User: The target is a DUF5666 domain-containing protein: MGALRKGFLSALLGSALAAAAWAATIQPGEVRVVEGRIAAVDVAYRSVVLEVPTPKGDLTVGVTLDEGVEPRTDGQPLALGNLQPGDTARLKYTRRDDRLVGLDLAVRR

The starting minibinder is: SEEEMEEAKRLMDEVIEEMGKKLKNEKAKQLIDAIKEDPEAFYKKLFKRGGGRPVFAARILRSELLEAELQ

The predicted pose of the binder on its target:
Amino acid sequence: MGALRKGFLSALLGSALAAAAWAATIQPGEVRVVEGRIAAVDVAYRSVVLEVPTPKGDLTVGVTLDEGVEPRTDGQPLALGNLQPGDTARLKYTRRDDRLVGLDLAVRR
Amino acid sequence: SEEEMEEAKRLMDEVIEEMGKKLKNEKAKQLIDAIKEDPEAFYKKLFKRGGGRPVFAARILRSELLEAELQ
């Protein structure tokens, strides 16, 4: 896109448009719930990546679990390091500033 | 690591190039334009969301663009 509006004013508008684009997918404070398969877990980052099937293909959703949030199976705690790729999970998350934060992760085995 | 971040940047540049040819929705185009204004900031955020793994950073970006396209 070679729009001439990418100068100073476009940079400011671009920043506002970037925020709007993020808001169009998820608003700050909006809570979303998705279900999918665990694709990856990183204990050091406390990150969980889910592949979420949709009619138009799989979406990859990556979040960082909030402090104190632990994965659960049948209501019981499950250490993050014990998650396996391929596990089915339901993820509740929200947007805080420029991050997606996991609020609850329920794993089905 | 710096190597993994550089690889993630390469993969995410490829996603933007590939999907920039396909996407038609104005919200998806606006997201691409916003990323191009400051790619470092967006790529770094997606890299962290992908657990520091280049492949997942790129897949997350693709999913964000597809989600915007479906608006």

Advisor: All structures and outcomes here come from computed predictions of the interface, not from measurements of affinity.

User: What does R59Y do in the binder's fourth helix?

Advisor: It is expected to reduce affinity. Binder R59 forms a salt bridge with target E51 and rests against target T60. Tyrosine cannot supply that positive charge, which may explain why the mutant has no reliably modelled binding position. The starting design remains the parent, the best design so far, on which the next edit is made.

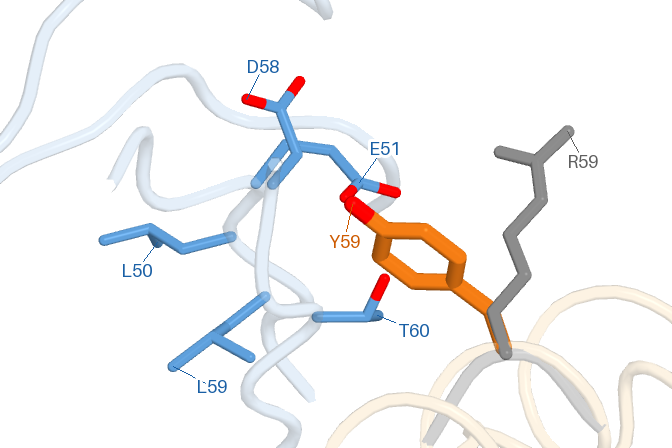
R59Y is overlaid on the parent's pose near target E51 and T60, with the old side chain gray, the new one orange and target residues blue. These views use one predicted model apiece and draw its polar contacts as dashes; the text goes by what most predictions agree on, which may be fewer bonds.

User: What about G51Y, in the loop before that helix?

Advisor: Predicted affinity decreases, so the edit is dropped. Binder G51 only grazes target D42, Y45 and S47, and with tyrosine the binder's placement becomes uncertain. The large ring may fit this space poorly.

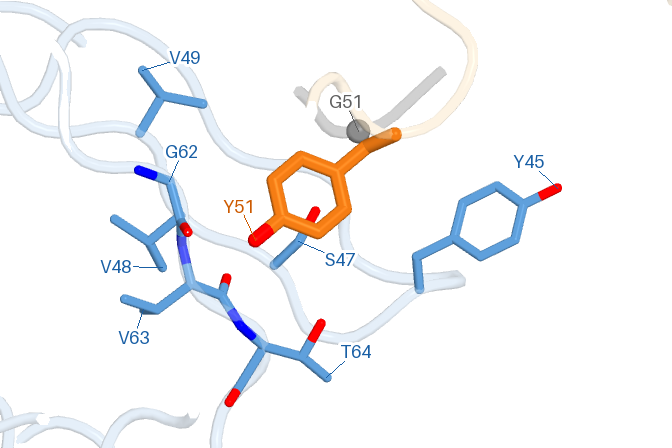
G51Y is shown with target residues including Y45, S47 and V49.

User: And F56Y, in the fourth helix?

Advisor: This mutant is predicted to bind more tightly. Binder F56 lies against target A39, A40 and V49. Tyrosine keeps those contacts and adds a hydrogen bond to the backbone of target A39. The binder also moves, bringing its R53 against target A40. The likely benefit is a ring that still covers the nonpolar patch while its hydroxyl finds a polar partner. F56Y is carried forward in the new parent.

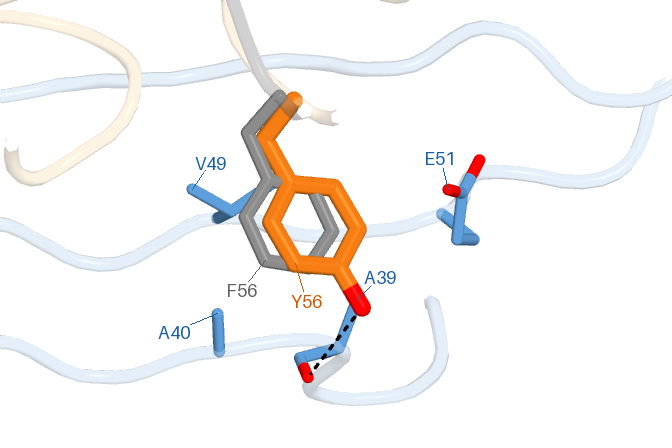
F56Y is shown with target A39, A40, V49 and E51.

User: How does E64V fare, further along that helix?

Advisor: The predicted effect is negative, and the parent stays. Binder E64 has no consistent partner on the target, and valine only brushes target T25. As the binder repositions, its F42 meets target W22, but its R49 loses a hydrogen bond to the backbone of target G62 and its R53 leaves target A40. These indirect losses may outweigh the gain.

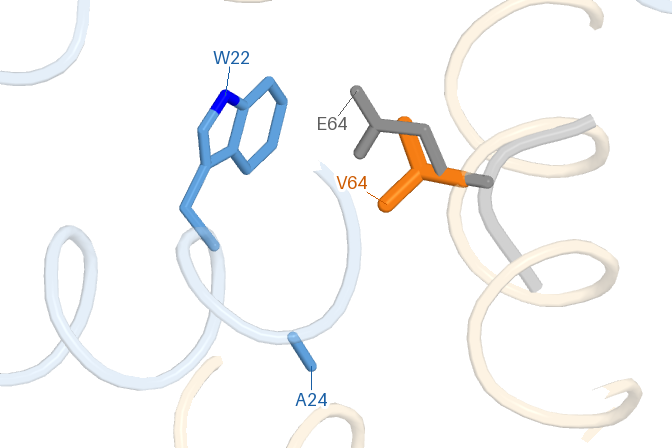
E64V appears alongside target W22 and A24.

User: What happens with M19Q, in the first helix?

Advisor: Predicted affinity is essentially unchanged. Neither side chain holds a contact with the target. Elsewhere, binder L31 meets target W22 and binder E67 gains a hydrogen bond to target T25, without a net advantage. The parent keeps its methionine.

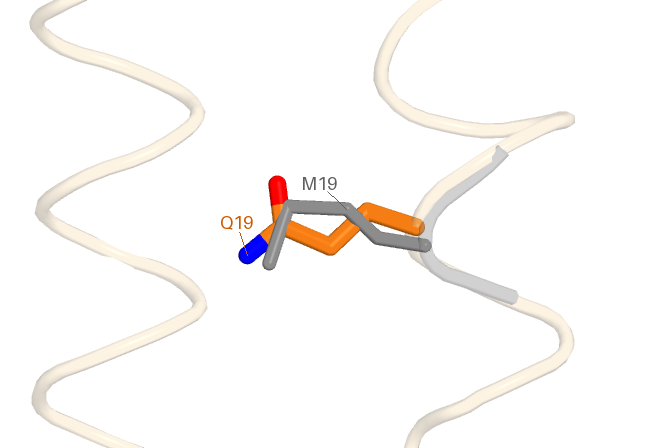
M19Q is shown with no target residue close enough to draw.

User: What about R49K, in the third helix?

Advisor: It is expected to hurt greatly and is dropped. Binder R49 sits against target G62 and L100 and hydrogen-bonds to the backbone of that glycine. With lysine, no dependable arrangement of the complex emerges. Both residues are positive, so arginine's longer reach and flat, hydrogen-bonding end probably matter more than charge alone.

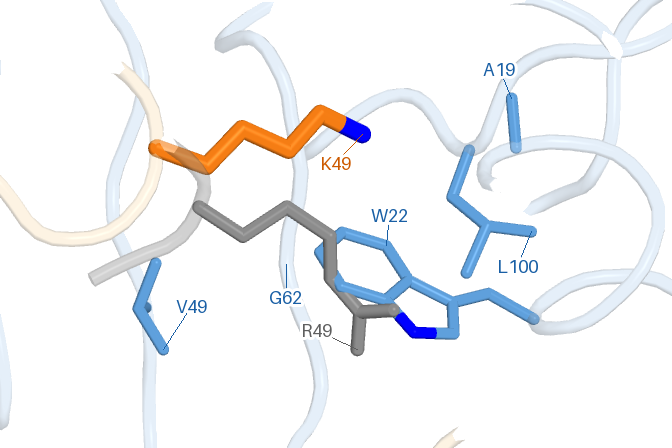
R49K is shown with target residues including W22, G62 and L100.

User: And K22E, in the first helix?

Advisor: The predicted effect is neutral, so the parent stays. Neither lysine nor glutamate engages the target consistently, which probably explains why reversing the charge is tolerated.

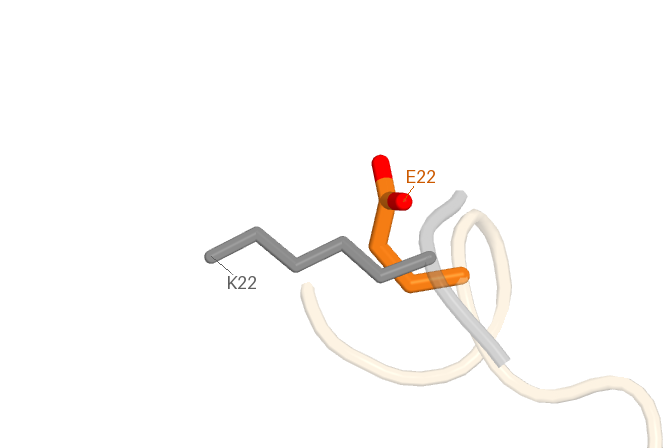
K22E is shown without target residues, as none lies near enough.

User: What does K45H do in the third helix?

Advisor: This mutant is predicted to bind more weakly. Binder K45 lies against target D98 and forms a salt bridge with it. Histidine instead hydrogen-bonds to that residue's backbone and touches target R99. The binder moves, with its A34 reaching target A18 and its F42 reaching target W22. These additions apparently fail to replace the charge pair, which a mostly neutral histidine is poorly suited to make. K45 is retained.

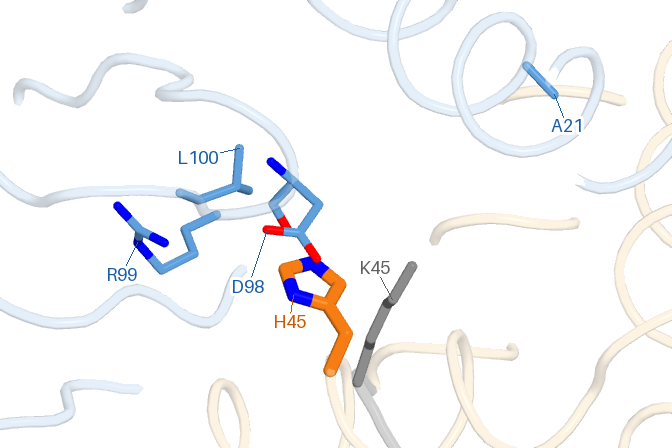
K45H appears with target A21, D98, R99 and L100.

User: How about F47S, in the same helix?

Advisor: Predicted affinity falls, and the edit is left out. Binder F47 only skims target Y45, and serine makes no lasting contact. The binder settles differently, losing the hydrogen bond from its G51 backbone to target S47 and the contact between its R53 and target A40. The phenylalanine may help position the neighboring loop.

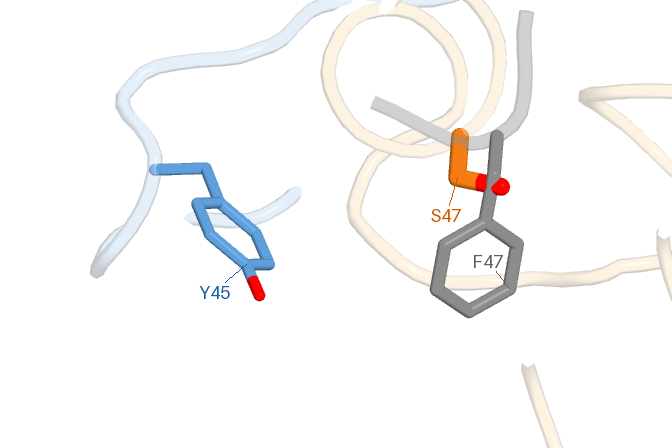
F47S is shown with target Y45.

User: What is the outcome for I60T, in the fourth helix?

Advisor: It is expected to reduce affinity. Binder I60 rests on target T60 and G62, whereas the mutant cannot be placed with confidence. Threonine is also branched, but smaller and more polar, so it probably covers this surface less well. The parent keeps isoleucine.

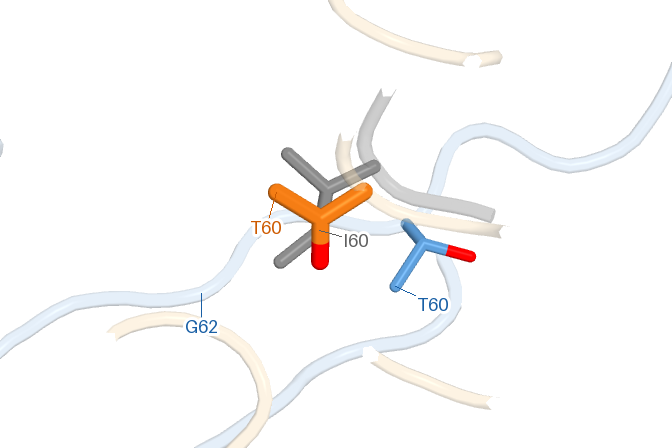
Binder edit I60T is shown with target T60 and G62.

User: What does R59Y do now that the parent carries F56Y?

Advisor: Predicted affinity decreases sharply. Binder R59 still pairs with target E51 and touches target T60 in this parent, and tyrosine again leaves the complex poorly defined. The extra hydrogen bond from binder Y56 does not appear to make the arginine dispensable, so R59 stays.

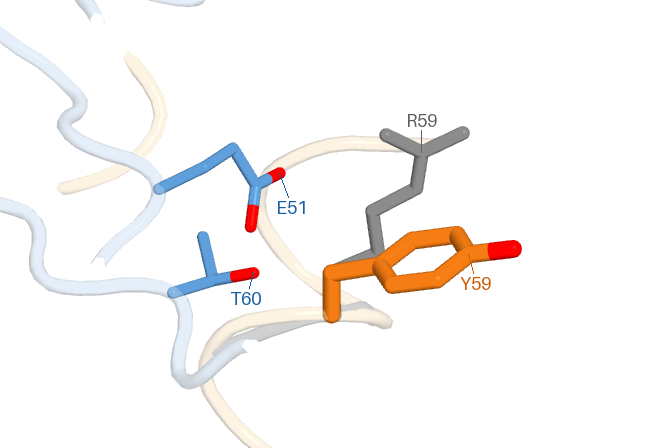
R59Y is overlaid on the parent's pose beside target E51 and T60.

User: And R59E at the same position?

Advisor: The predicted effect is negative. Glutamate keeps the contact with target T60 but gives up the salt bridge to target E51. Binder L31 and F42 gain contact with target W22, while binder R53 leaves target A40. Both replacements for R59 remove the positive charge, suggesting that it matters opposite the target's acidic side chain. The parent is unchanged.

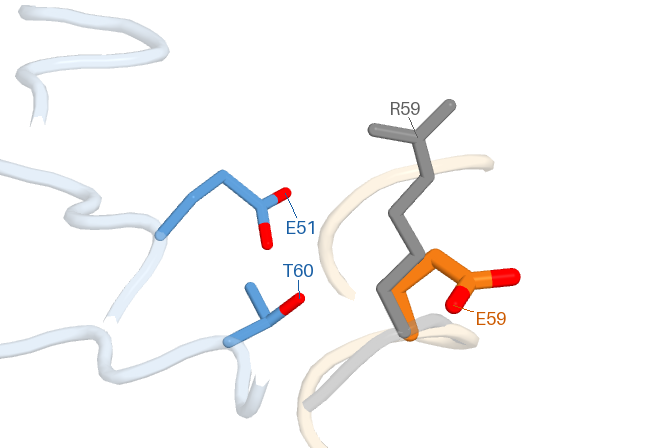
R59E appears beside target E51 and T60.

User: What about E67H, toward the end of the fourth helix?

Advisor: This edit is expected to hurt and is not kept. Binder E67 forms a salt bridge with target R32 and touches target T25. Histidine offers the arginine no negative charge, a plausible reason why the mutant's docking is uncertain.

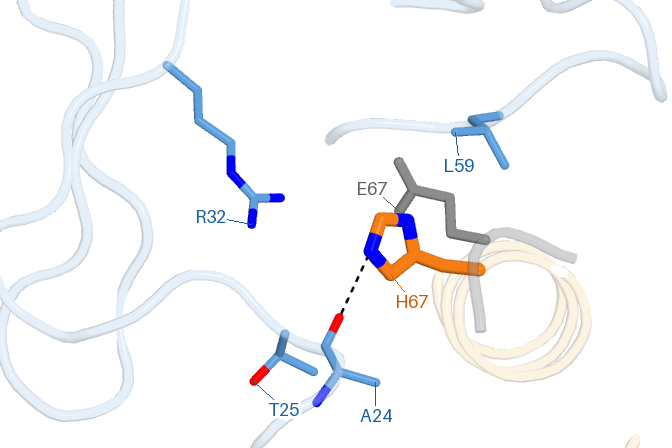
E67H is shown with target A24, T25, R32 and L59.

User: How does E64A fare in that helix?

Advisor: The mutant is predicted to bind more weakly, so E64 stays. No trustworthy placement emerges with alanine, although binder E64 has no persistent target contact in the parent. Direct contacts do not explain this result, but both nonpolar replacements tried here are unfavorable.

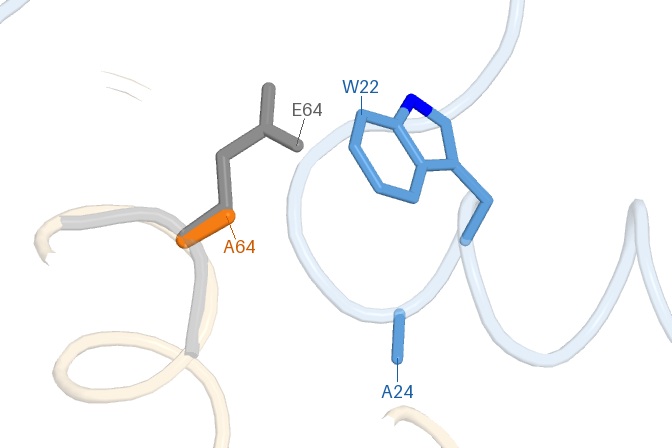
E64A appears with target W22 and A24.

User: What does D38W do, in the loop before the third helix?

Advisor: Predicted affinity decreases, and the edit is discarded. Binder D38 makes only glancing contact with target L17, and tryptophan does the same with target S10. The large ring gains no substantial packing, though these faint contacts leave the decline unexplained.

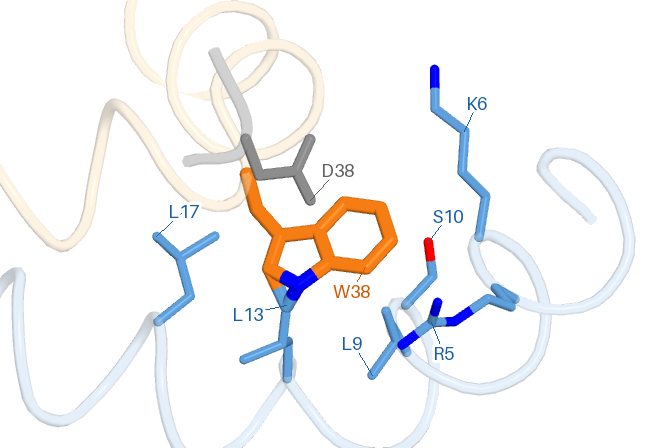
D38W is shown with target residues including S10, L13 and L17.

User: And E67D, back in the fourth helix?

Advisor: It is expected to reduce affinity. Aspartate preserves the salt bridge with target R32, but the contact with target T25 disappears and the binder shifts. Its side chain is one carbon shorter, so together with E67H this suggests that both reach and charge count. The parent keeps E67.

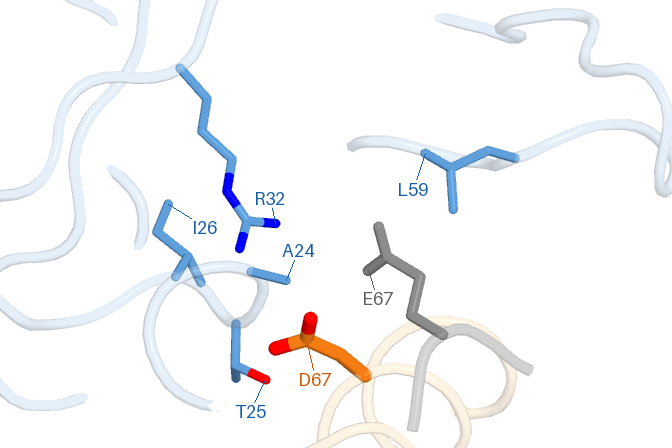
E67D is shown with target residues including T25, R32 and L59.

User: What happens with G51I, in the loop before the fourth helix?

Advisor: Predicted affinity increases greatly. In the parent, the backbone of binder G51 hydrogen-bonds to target S47. Isoleucine instead nestles against target A40, D42 and V49. The binder repositions, bringing its F42 onto target W22 and its L66 onto target L59, while its R49 loses the hydrogen bond to target G62 and its R53 leaves target A40.

The added nonpolar packing probably outweighs those losses. Since tyrosine here is unfavorable in the starting design, a compact, branched shape seems to matter more than bulk. The parent becomes G51I+F56Y.

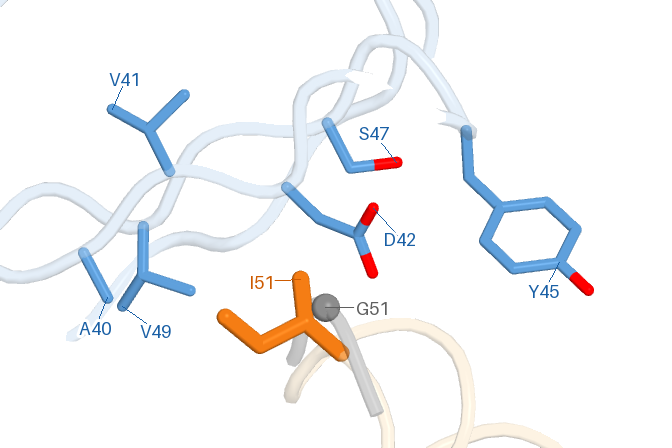
G51I is shown with target residues including A40, D42, S47 and V49.

User: What does the first-helix edit M19Q do on this parent?

Advisor: Here it is expected to enhance affinity. Binder position 19 still has no regular target partner, but contacts change elsewhere. Binder L31 gains target A23, binder F42 gains target A21, and binder R49 trades target L100 for W22. Binder K45 leaves target W22, and binder Q71 loses a hydrogen bond to the backbone of target A24.

The effect appears indirect, and the contacts do not reveal how glutamine causes it. An edit that is neutral on one parent can thus matter on another. M19Q joins the parent.

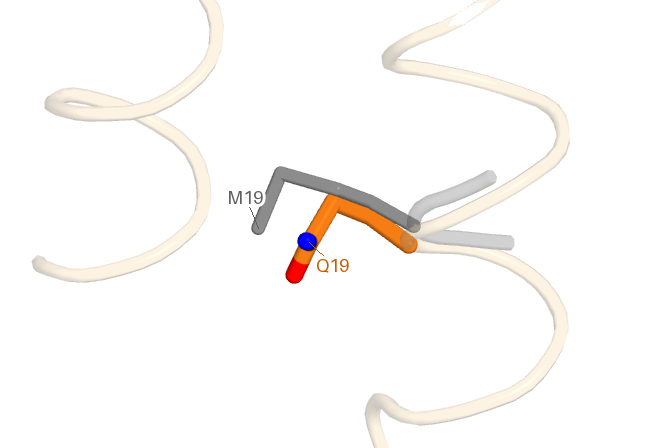
M19Q is shown with no target residue within drawing range.

User: And I51P, in the loop before the fourth helix?

Advisor: This mutant is predicted to bind much more weakly and is dropped. Binder I51 contacts target V49 in this parent, and proline touches both target V49 and D42. However, the binder moves, separating its L31 from target A23, its F42 from target A21 and its R49 from target W22. Proline's constrained backbone may reshape the loop at the expense of these other contacts.

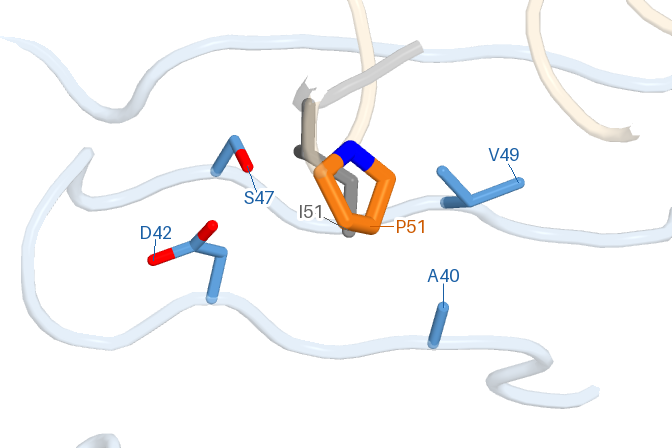
I51P is shown with the parent overlaid on the mutant's pose, near target A40, D42, S47 and V49.

User: Which design is best overall?

Advisor: M19Q+G51I+F56Y is predicted to bind far more tightly than the starting design, and its interface is modelled with confidence.

Its sequence is: SEEEMEEAKRLMDEVIEEQGKKLKNEKAKQLIDAIKEDPEAFYKKLFKRGIGRPVYAARILRSELLEAELQ

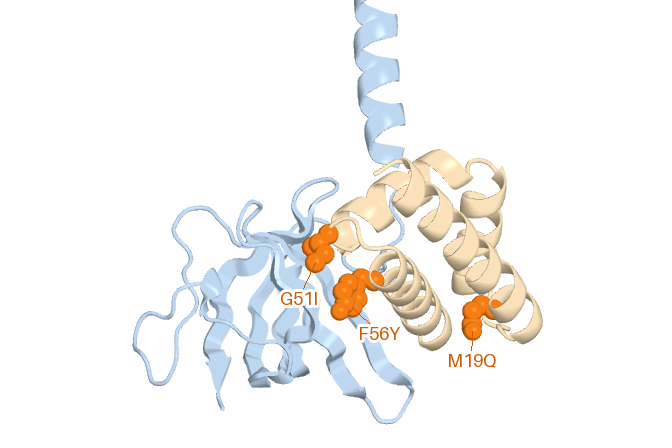
The whole final complex is shown with the target pale blue, the binder pale orange and the side chains that differ from the start as orange spheres.

User: What does this target want from a binder?

Advisor: The predictions favor covering the nonpolar patch around target A39, A40 and V49, with a branched hydrophobic side chain at binder position 51 and a tyrosine at 56 that also bonds to the target backbone. They favor matched charges too: binder K45 with target D98, binder R59 with target E51, and binder E67, with glutamate's full reach, opposite target R32.

Along the fourth helix, hydrophobic binder I60 covers target T60. Binder S63 hydrogen-bonds to that threonine's backbone, and binder L66 and L70 lie along target K56 to L59, although no edit tests these three. In the final model, binder L31, F42 and R49 hold target A21 to A23, with arginine favored over lysine at 49. Binder E64 now touches target A23 and A24 and hydrogen-bonds to the backbone of target T25. Away from the interface, binder Q19 is favored once I51 is present.

The predictions argue against breaking the salt bridges, shortening binder E67, putting tyrosine or proline at binder position 51, or placing threonine at 60. They also disfavor D38W, F47S, E64V and E64A, so a binder residue with little direct contact is not necessarily free to change.